# Editing an antibody Fv against a ProP effector

The target is a ProP effector from Niveibacterium, possibly a single domain of it.

Target sequence: MFRAWQPLAIGVDKQLIALHPEFPVKALKTALLIHTRSLPYYRNMAKATQRFALDGSIAGEVTDQQRKYASEQIGEIQRKRAEARRAAEEAEKARKAEELRQQKLQLLVSKFGGDKT

Starting Fv: VH: QVQLQQSGPRLVRPSQTLSLTCAISGDSVSANGDGWSWIRQSPSRGLEWLGRTLVFELLFNDYAVSVKSRITVNPDTSRNQFTLQLNSVTPEDTALYYCARDIDEGSIFYFGGFEYWGQGTLVTVSS VL: QSALTQPASVSGSPGQSITISCTGTSSDIGGYDLVNWYQQHPDKAPKVLLYEVNQRPSGVSSRFSGSKSGNTASLTISGLQAEDQADYHCSSATDGYHVVFGGGTKLTVL

Every structure here is predicted, and every verdict on binding is computed from those structures rather than measured. Binder residues carry a VH or VL label, unlabelled residues belong to the target, and numbering runs sequentially along each chain.

In the starting design, CDR-H3 sets VH Ile108 among Asp13, Lys29, Leu32 and Leu33. CDR-H2 lies along the helix bearing Thr30, Leu33, Ile34 and Arg37. VL reaches the loop residue Ile10, pairs with Lys14, and covers a helical patch at Gln65, Gln66 and Tyr69. Each mutant is built on and compared with the best design so far, called the parent.

1. Binding is modelled for VH F60D/F109A, and the pair hurts it. In the parent, VH Phe60 rests on Leu33, Ile34 and Arg37, and VH Phe109 on Val12 and Asp13. Removing both rings probably costs hydrophobic packing, but the mutant cannot be placed reliably and neither edit can be blamed alone.

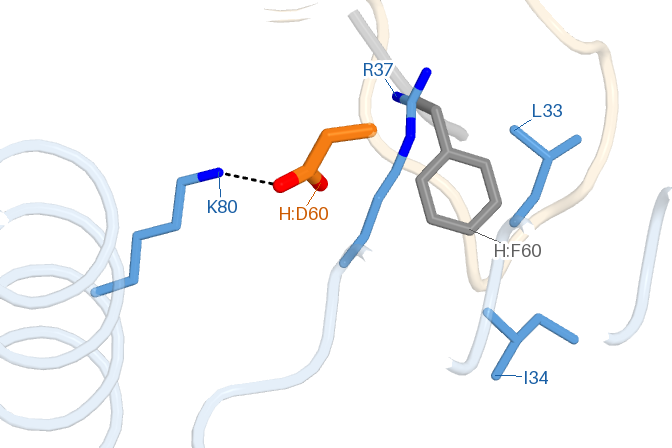
VH F60D near Leu33, Ile34, Arg37 and Lys80, with the old side chain gray, the new one orange and target residues blue. Throughout, dashed lines are the polar contacts of just the one model drawn; a bond that most other predictions lack is treated as absent in the text.

2. VH G106H modifies CDR-H3, and predicted affinity holds steady. The glycine only grazes Asp13, Lys14 and Lys29, whereas the histidine makes a backbone hydrogen bond with Lys29. Elsewhere, VH Phe56 gains Lys26 and VL Tyr97 leaves Tyr69, so gains and losses may cancel. The parent stays.

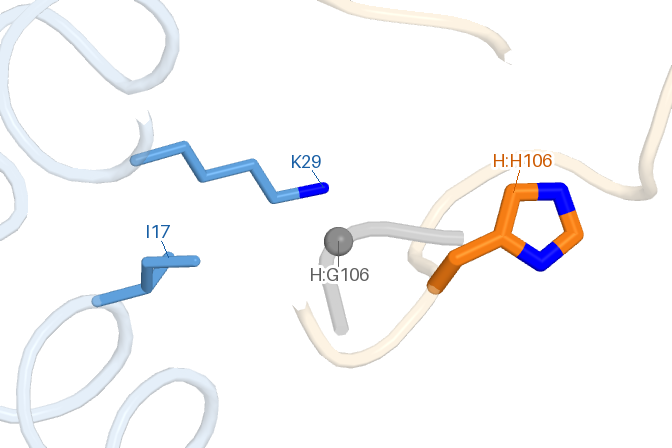
VH G106H with Ile17 and Lys29.

3. With VH L54Q and VL L34Y, the complex is predicted to form more readily. VH Leu54 packs against Leu33, while its glutamine replacement just brushes Arg37. VL Tyr34 reaches Ile10, where the leucine has no stable contact. The pose also shifts: VH Leu59 gains a backbone hydrogen bond with Lys80, VH Phe60 trades Ile34 for Ile77, and VH Asp62 loses its salt bridge to Arg37. Covering nonpolar Ile10 with a ring plausibly helps, though the edits are not tested separately. This mutant becomes the parent.

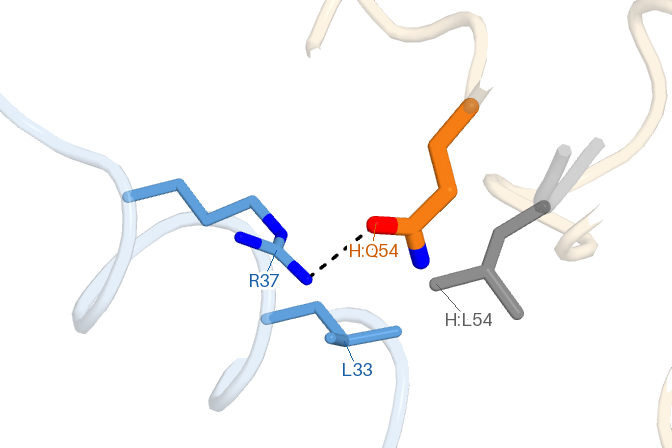
VH L54Q with Leu33 and Arg37.

4. VH E105M/S107F is expected to weaken binding. VH position 105 makes only glancing contact as either glutamate or methionine. VH Ser107 hydrogen-bonds to Asp13, whereas phenylalanine merely leans on it. A nonpolar ring is probably a poor partner for that carboxylate, even with VL Tyr34 now bonding to it. Both edits are dropped.

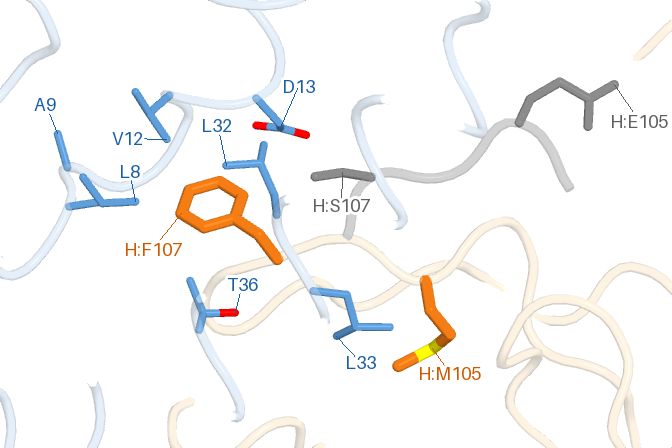
VH E105M/S107F near Asp13, Leu32 and Leu33, with the parent overlaid on the new pose.

5. With VH F56D, predicted binding weakens sharply. The phenylalanine covers Leu33, Ile34 and Arg37, and the aspartate gives these up for a hydrogen bond to Thr30. CDR-H2 also loses contacts with Ile77 and Lys80. This largely nonpolar helix face appears unsuited to a short, charged side chain, and the parent stays.

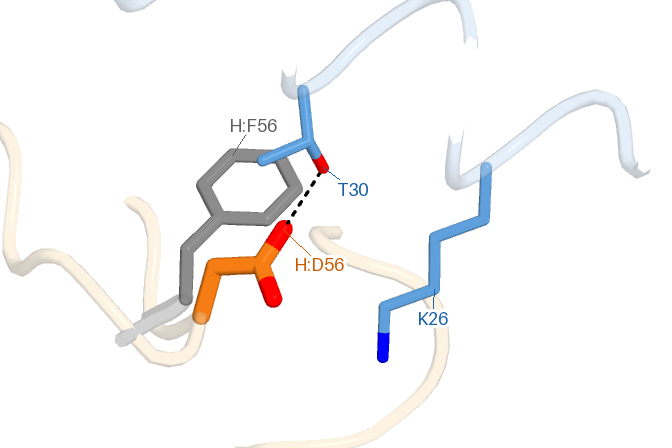
VH F56D with Lys26 and Thr30, with the parent overlaid on the new pose.

6. Modelling VH I108H indicates that it hurts binding. The isoleucine nestles among Asp13, Lys29, Leu32 and Leu33 and makes a backbone hydrogen bond with Asp13. Histidine keeps only a faint touch on Lys29, suggesting that a flat, polar ring cannot replace the branched hydrocarbon. The isoleucine is retained.

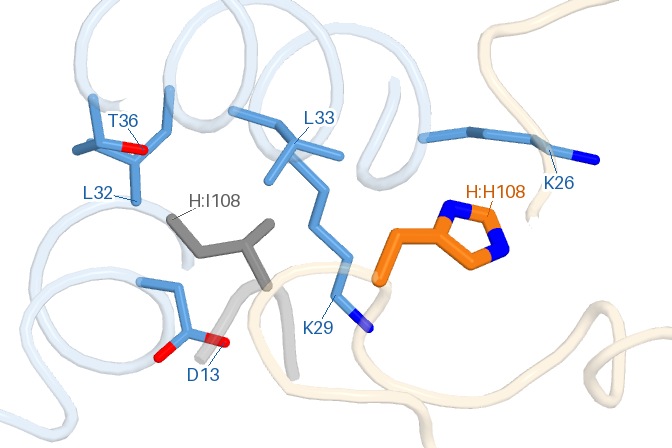
VH I108H near Asp13, Lys29, Leu32 and Leu33.

7. VH L59V/G106A alters two loops, and predicted affinity rises. Both positions keep their backbone hydrogen bonds, VH Val59 with Lys80 and VH Ala106 with Lys29, while VH Glu57 newly meets Ile34. These contacts explain little. Alanine may stiffen CDR-H3, but its share cannot be separated from the valine's. Both edits carry forward.

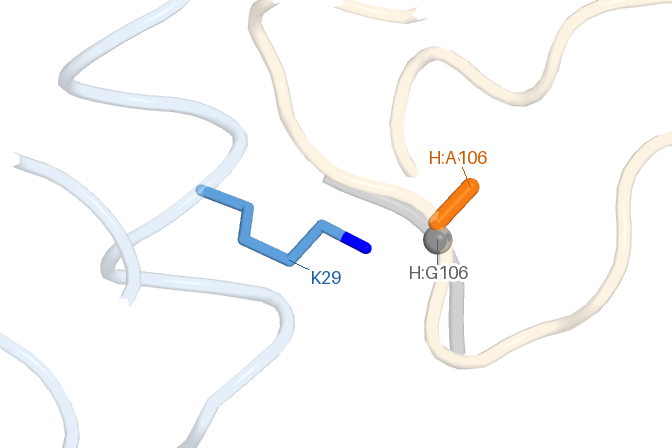
VH G106A with Lys29.

8. After VH E57L/S107N, the complex is predicted to form far less readily. VH Leu57 lies against Ile34 as the glutamate does. VH Asn107, however, loses the serine's hydrogen bond to Asp13, and the backbone bonds from VH Ala106 to Lys29 and VH Ile108 to Asp13 vanish too. Loosening of CDR-H3 is the likely cause, though either edit could contribute. Neither is kept.

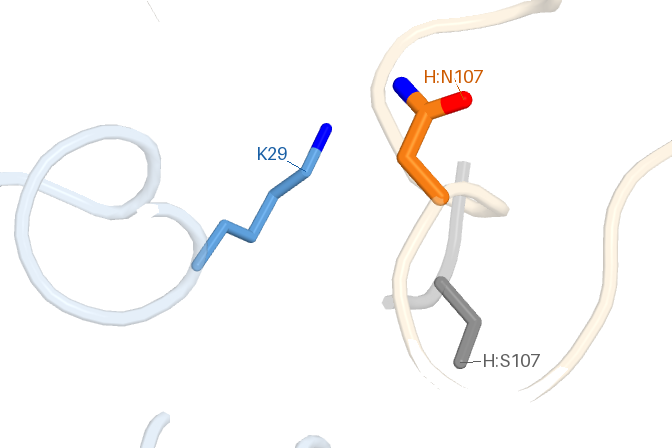
VH S107N with Lys29, with the parent overlaid on the new pose.

9. VH F60I is expected to leave binding about as it is. The phenylalanine packs against Arg37, while isoleucine only skims Arg37, Gln73 and Lys80. In this pose the ring seems dispensable, at least when another hydrophobic residue replaces it. The parent keeps phenylalanine.

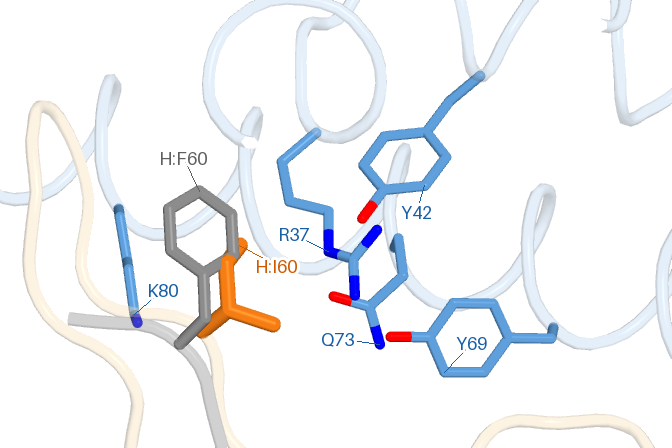
VH F60I near Arg37, Gln73 and Lys80.

10. With VH F56L, predicted binding improves. Leucine retains the ring's contacts with Leu33 and Arg37 but lets go of Ile34. VH Glu57 also leaves Ile34, and VH Lys68 loses a salt bridge to Glu72. These losses do not explain the gain, though a smaller hydrophobic side chain may fit the helix more comfortably. This is the new parent.

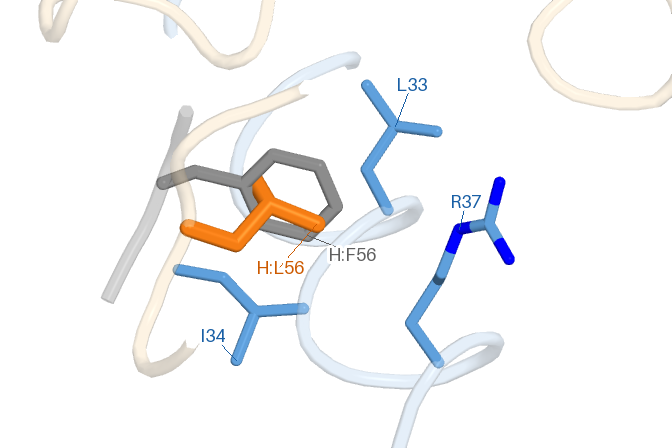
VH F56L with Leu33, Ile34 and Arg37.

11. VH A106W adds bulk to CDR-H3, and predicted affinity is little changed. Tryptophan preserves the alanine's backbone bond with Lys29 and adds packing against Lys29 and Leu33. There seems to be room for a large ring but no net reward, so alanine stays.

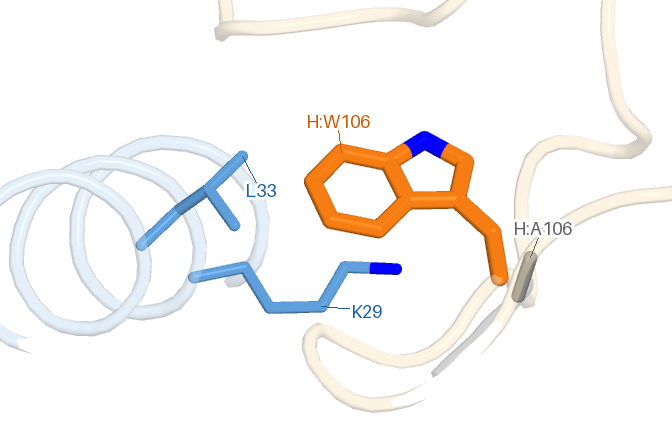
VH A106W with Lys29 and Leu33.

12. With VH Y110F and VL D95L, the complex is predicted to form about as readily. Either ring at VH position 110 rests on Ile10. VL Leu95 keeps the aspartate's packing against Gln65 and Gln66 but lacks its hydrogen bonds to Thr63 and Gln66. Those bonds may be worth little more than bonds to water, unless the edits offset each other. The parent is unchanged.

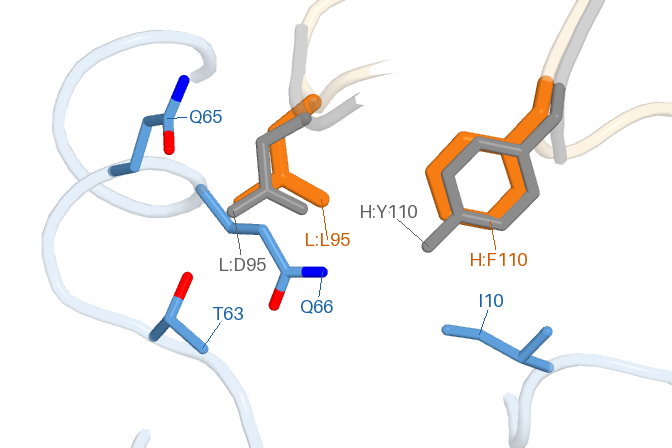
VH Y110F and VL D95L with Ile10, Thr63, Gln65 and Gln66.

13. VH L56Y/S107N is expected to weaken binding greatly. The tyrosine sits on Thr30 instead of the leucine's Leu33 and Arg37, and CDR-H2 loses contacts with Ile77 and Lys80. This time VH Asn107 preserves the serine's hydrogen bond to Asp13. The resemblance to VH F56D points to a displaced CDR-H2, but both mutants carrying VH S107N fare badly, so the blame is unresolved. Both edits are discarded.

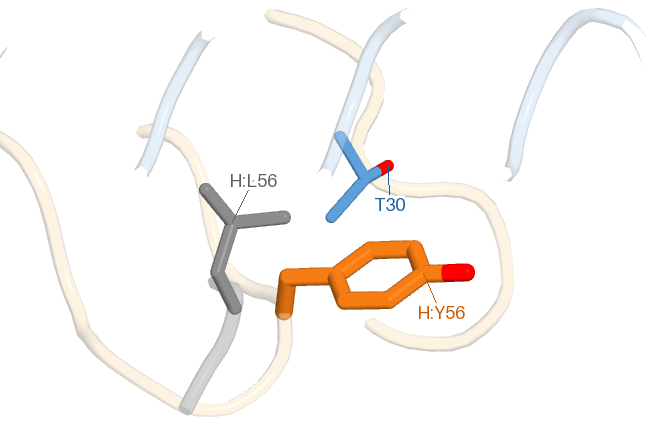
VH L56Y with Thr30, with the parent overlaid on the new pose.

14. Binding is computed for VH N32Y/R101W, and the pair hurts it. VH Asn32 touches Lys26 and makes a backbone hydrogen bond with Thr30, while tyrosine instead packs against Thr30 and Ile34. Replacing VH Arg101 removes a positive charge near Lys26, but the tryptophan finds no lasting contact, and VH Ala106 loses its bond with Lys29. These losses may outweigh both the relief of repulsion and new contacts elsewhere. The parent stays.

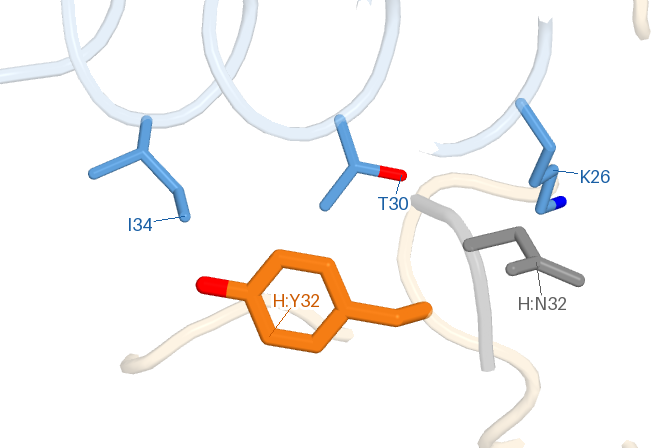
VH N32Y with Lys26, Thr30 and Ile34.

The best design overall is mutant 10, carrying VH L54Q/F56L/L59V/G106A and VL L34Y. It is predicted to bind far better than the start, with a confidently modelled interface.

Final Fv: VH: QVQLQQSGPRLVRPSQTLSLTCAISGDSVSANGDGWSWIRQSPSRGLEWLGRTQVLELVFNDYAVSVKSRITVNPDTSRNQFTLQLNSVTPEDTALYYCARDIDEASIFYFGGFEYWGQGTLVTVSS VL: QSALTQPASVSGSPGQSITISCTGTSSDIGGYDYVNWYQQHPDKAPKVLLYEVNQRPSGVSSRFSGSKSGNTASLTISGLQAEDQADYHCSSATDGYHVVFGGGTKLTVL

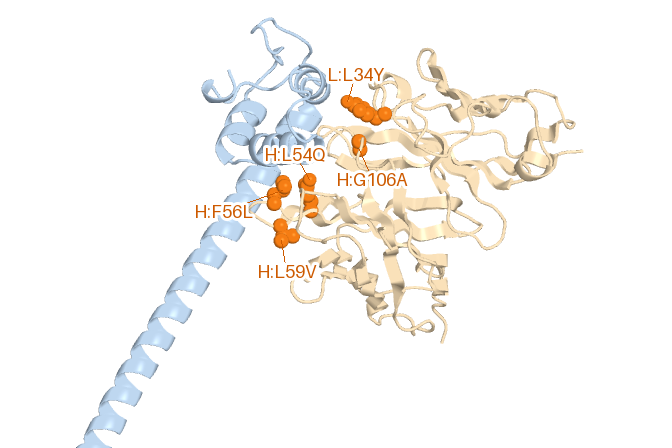
The final complex, with the target pale blue, the binder pale orange and side chains that differ from the start as orange spheres.

For this target, the predictions favor a CDR-H3 held against Asp13 and Lys29, with a small hydrogen-bonding serine at VH 107 and a branched, nonpolar isoleucine at VH 108. Aromatic rings gather around Ile10 in the best design: VH Phe109, VH Tyr110, VL Tyr32 and VL Tyr34. Against Leu33 and Arg37, VH 56 does best as leucine, in a pose that lets CDR-H2 reach Ile77 and Lys80. Acidic binder residues pair with Lys14, Lys26 and Arg37, although no edit tests these salt bridges directly.

VH 106 tolerates bulk and VH 60 accepts isoleucine, without predicted gain. The predictions argue most clearly against aspartate at VH 56 and histidine at VH 108. On the evidence of paired edits only, they also discourage enlarging VH Ser107, stripping the rings from both VH 60 and VH 109, and placing large aromatics at both VH 32 and VH 101.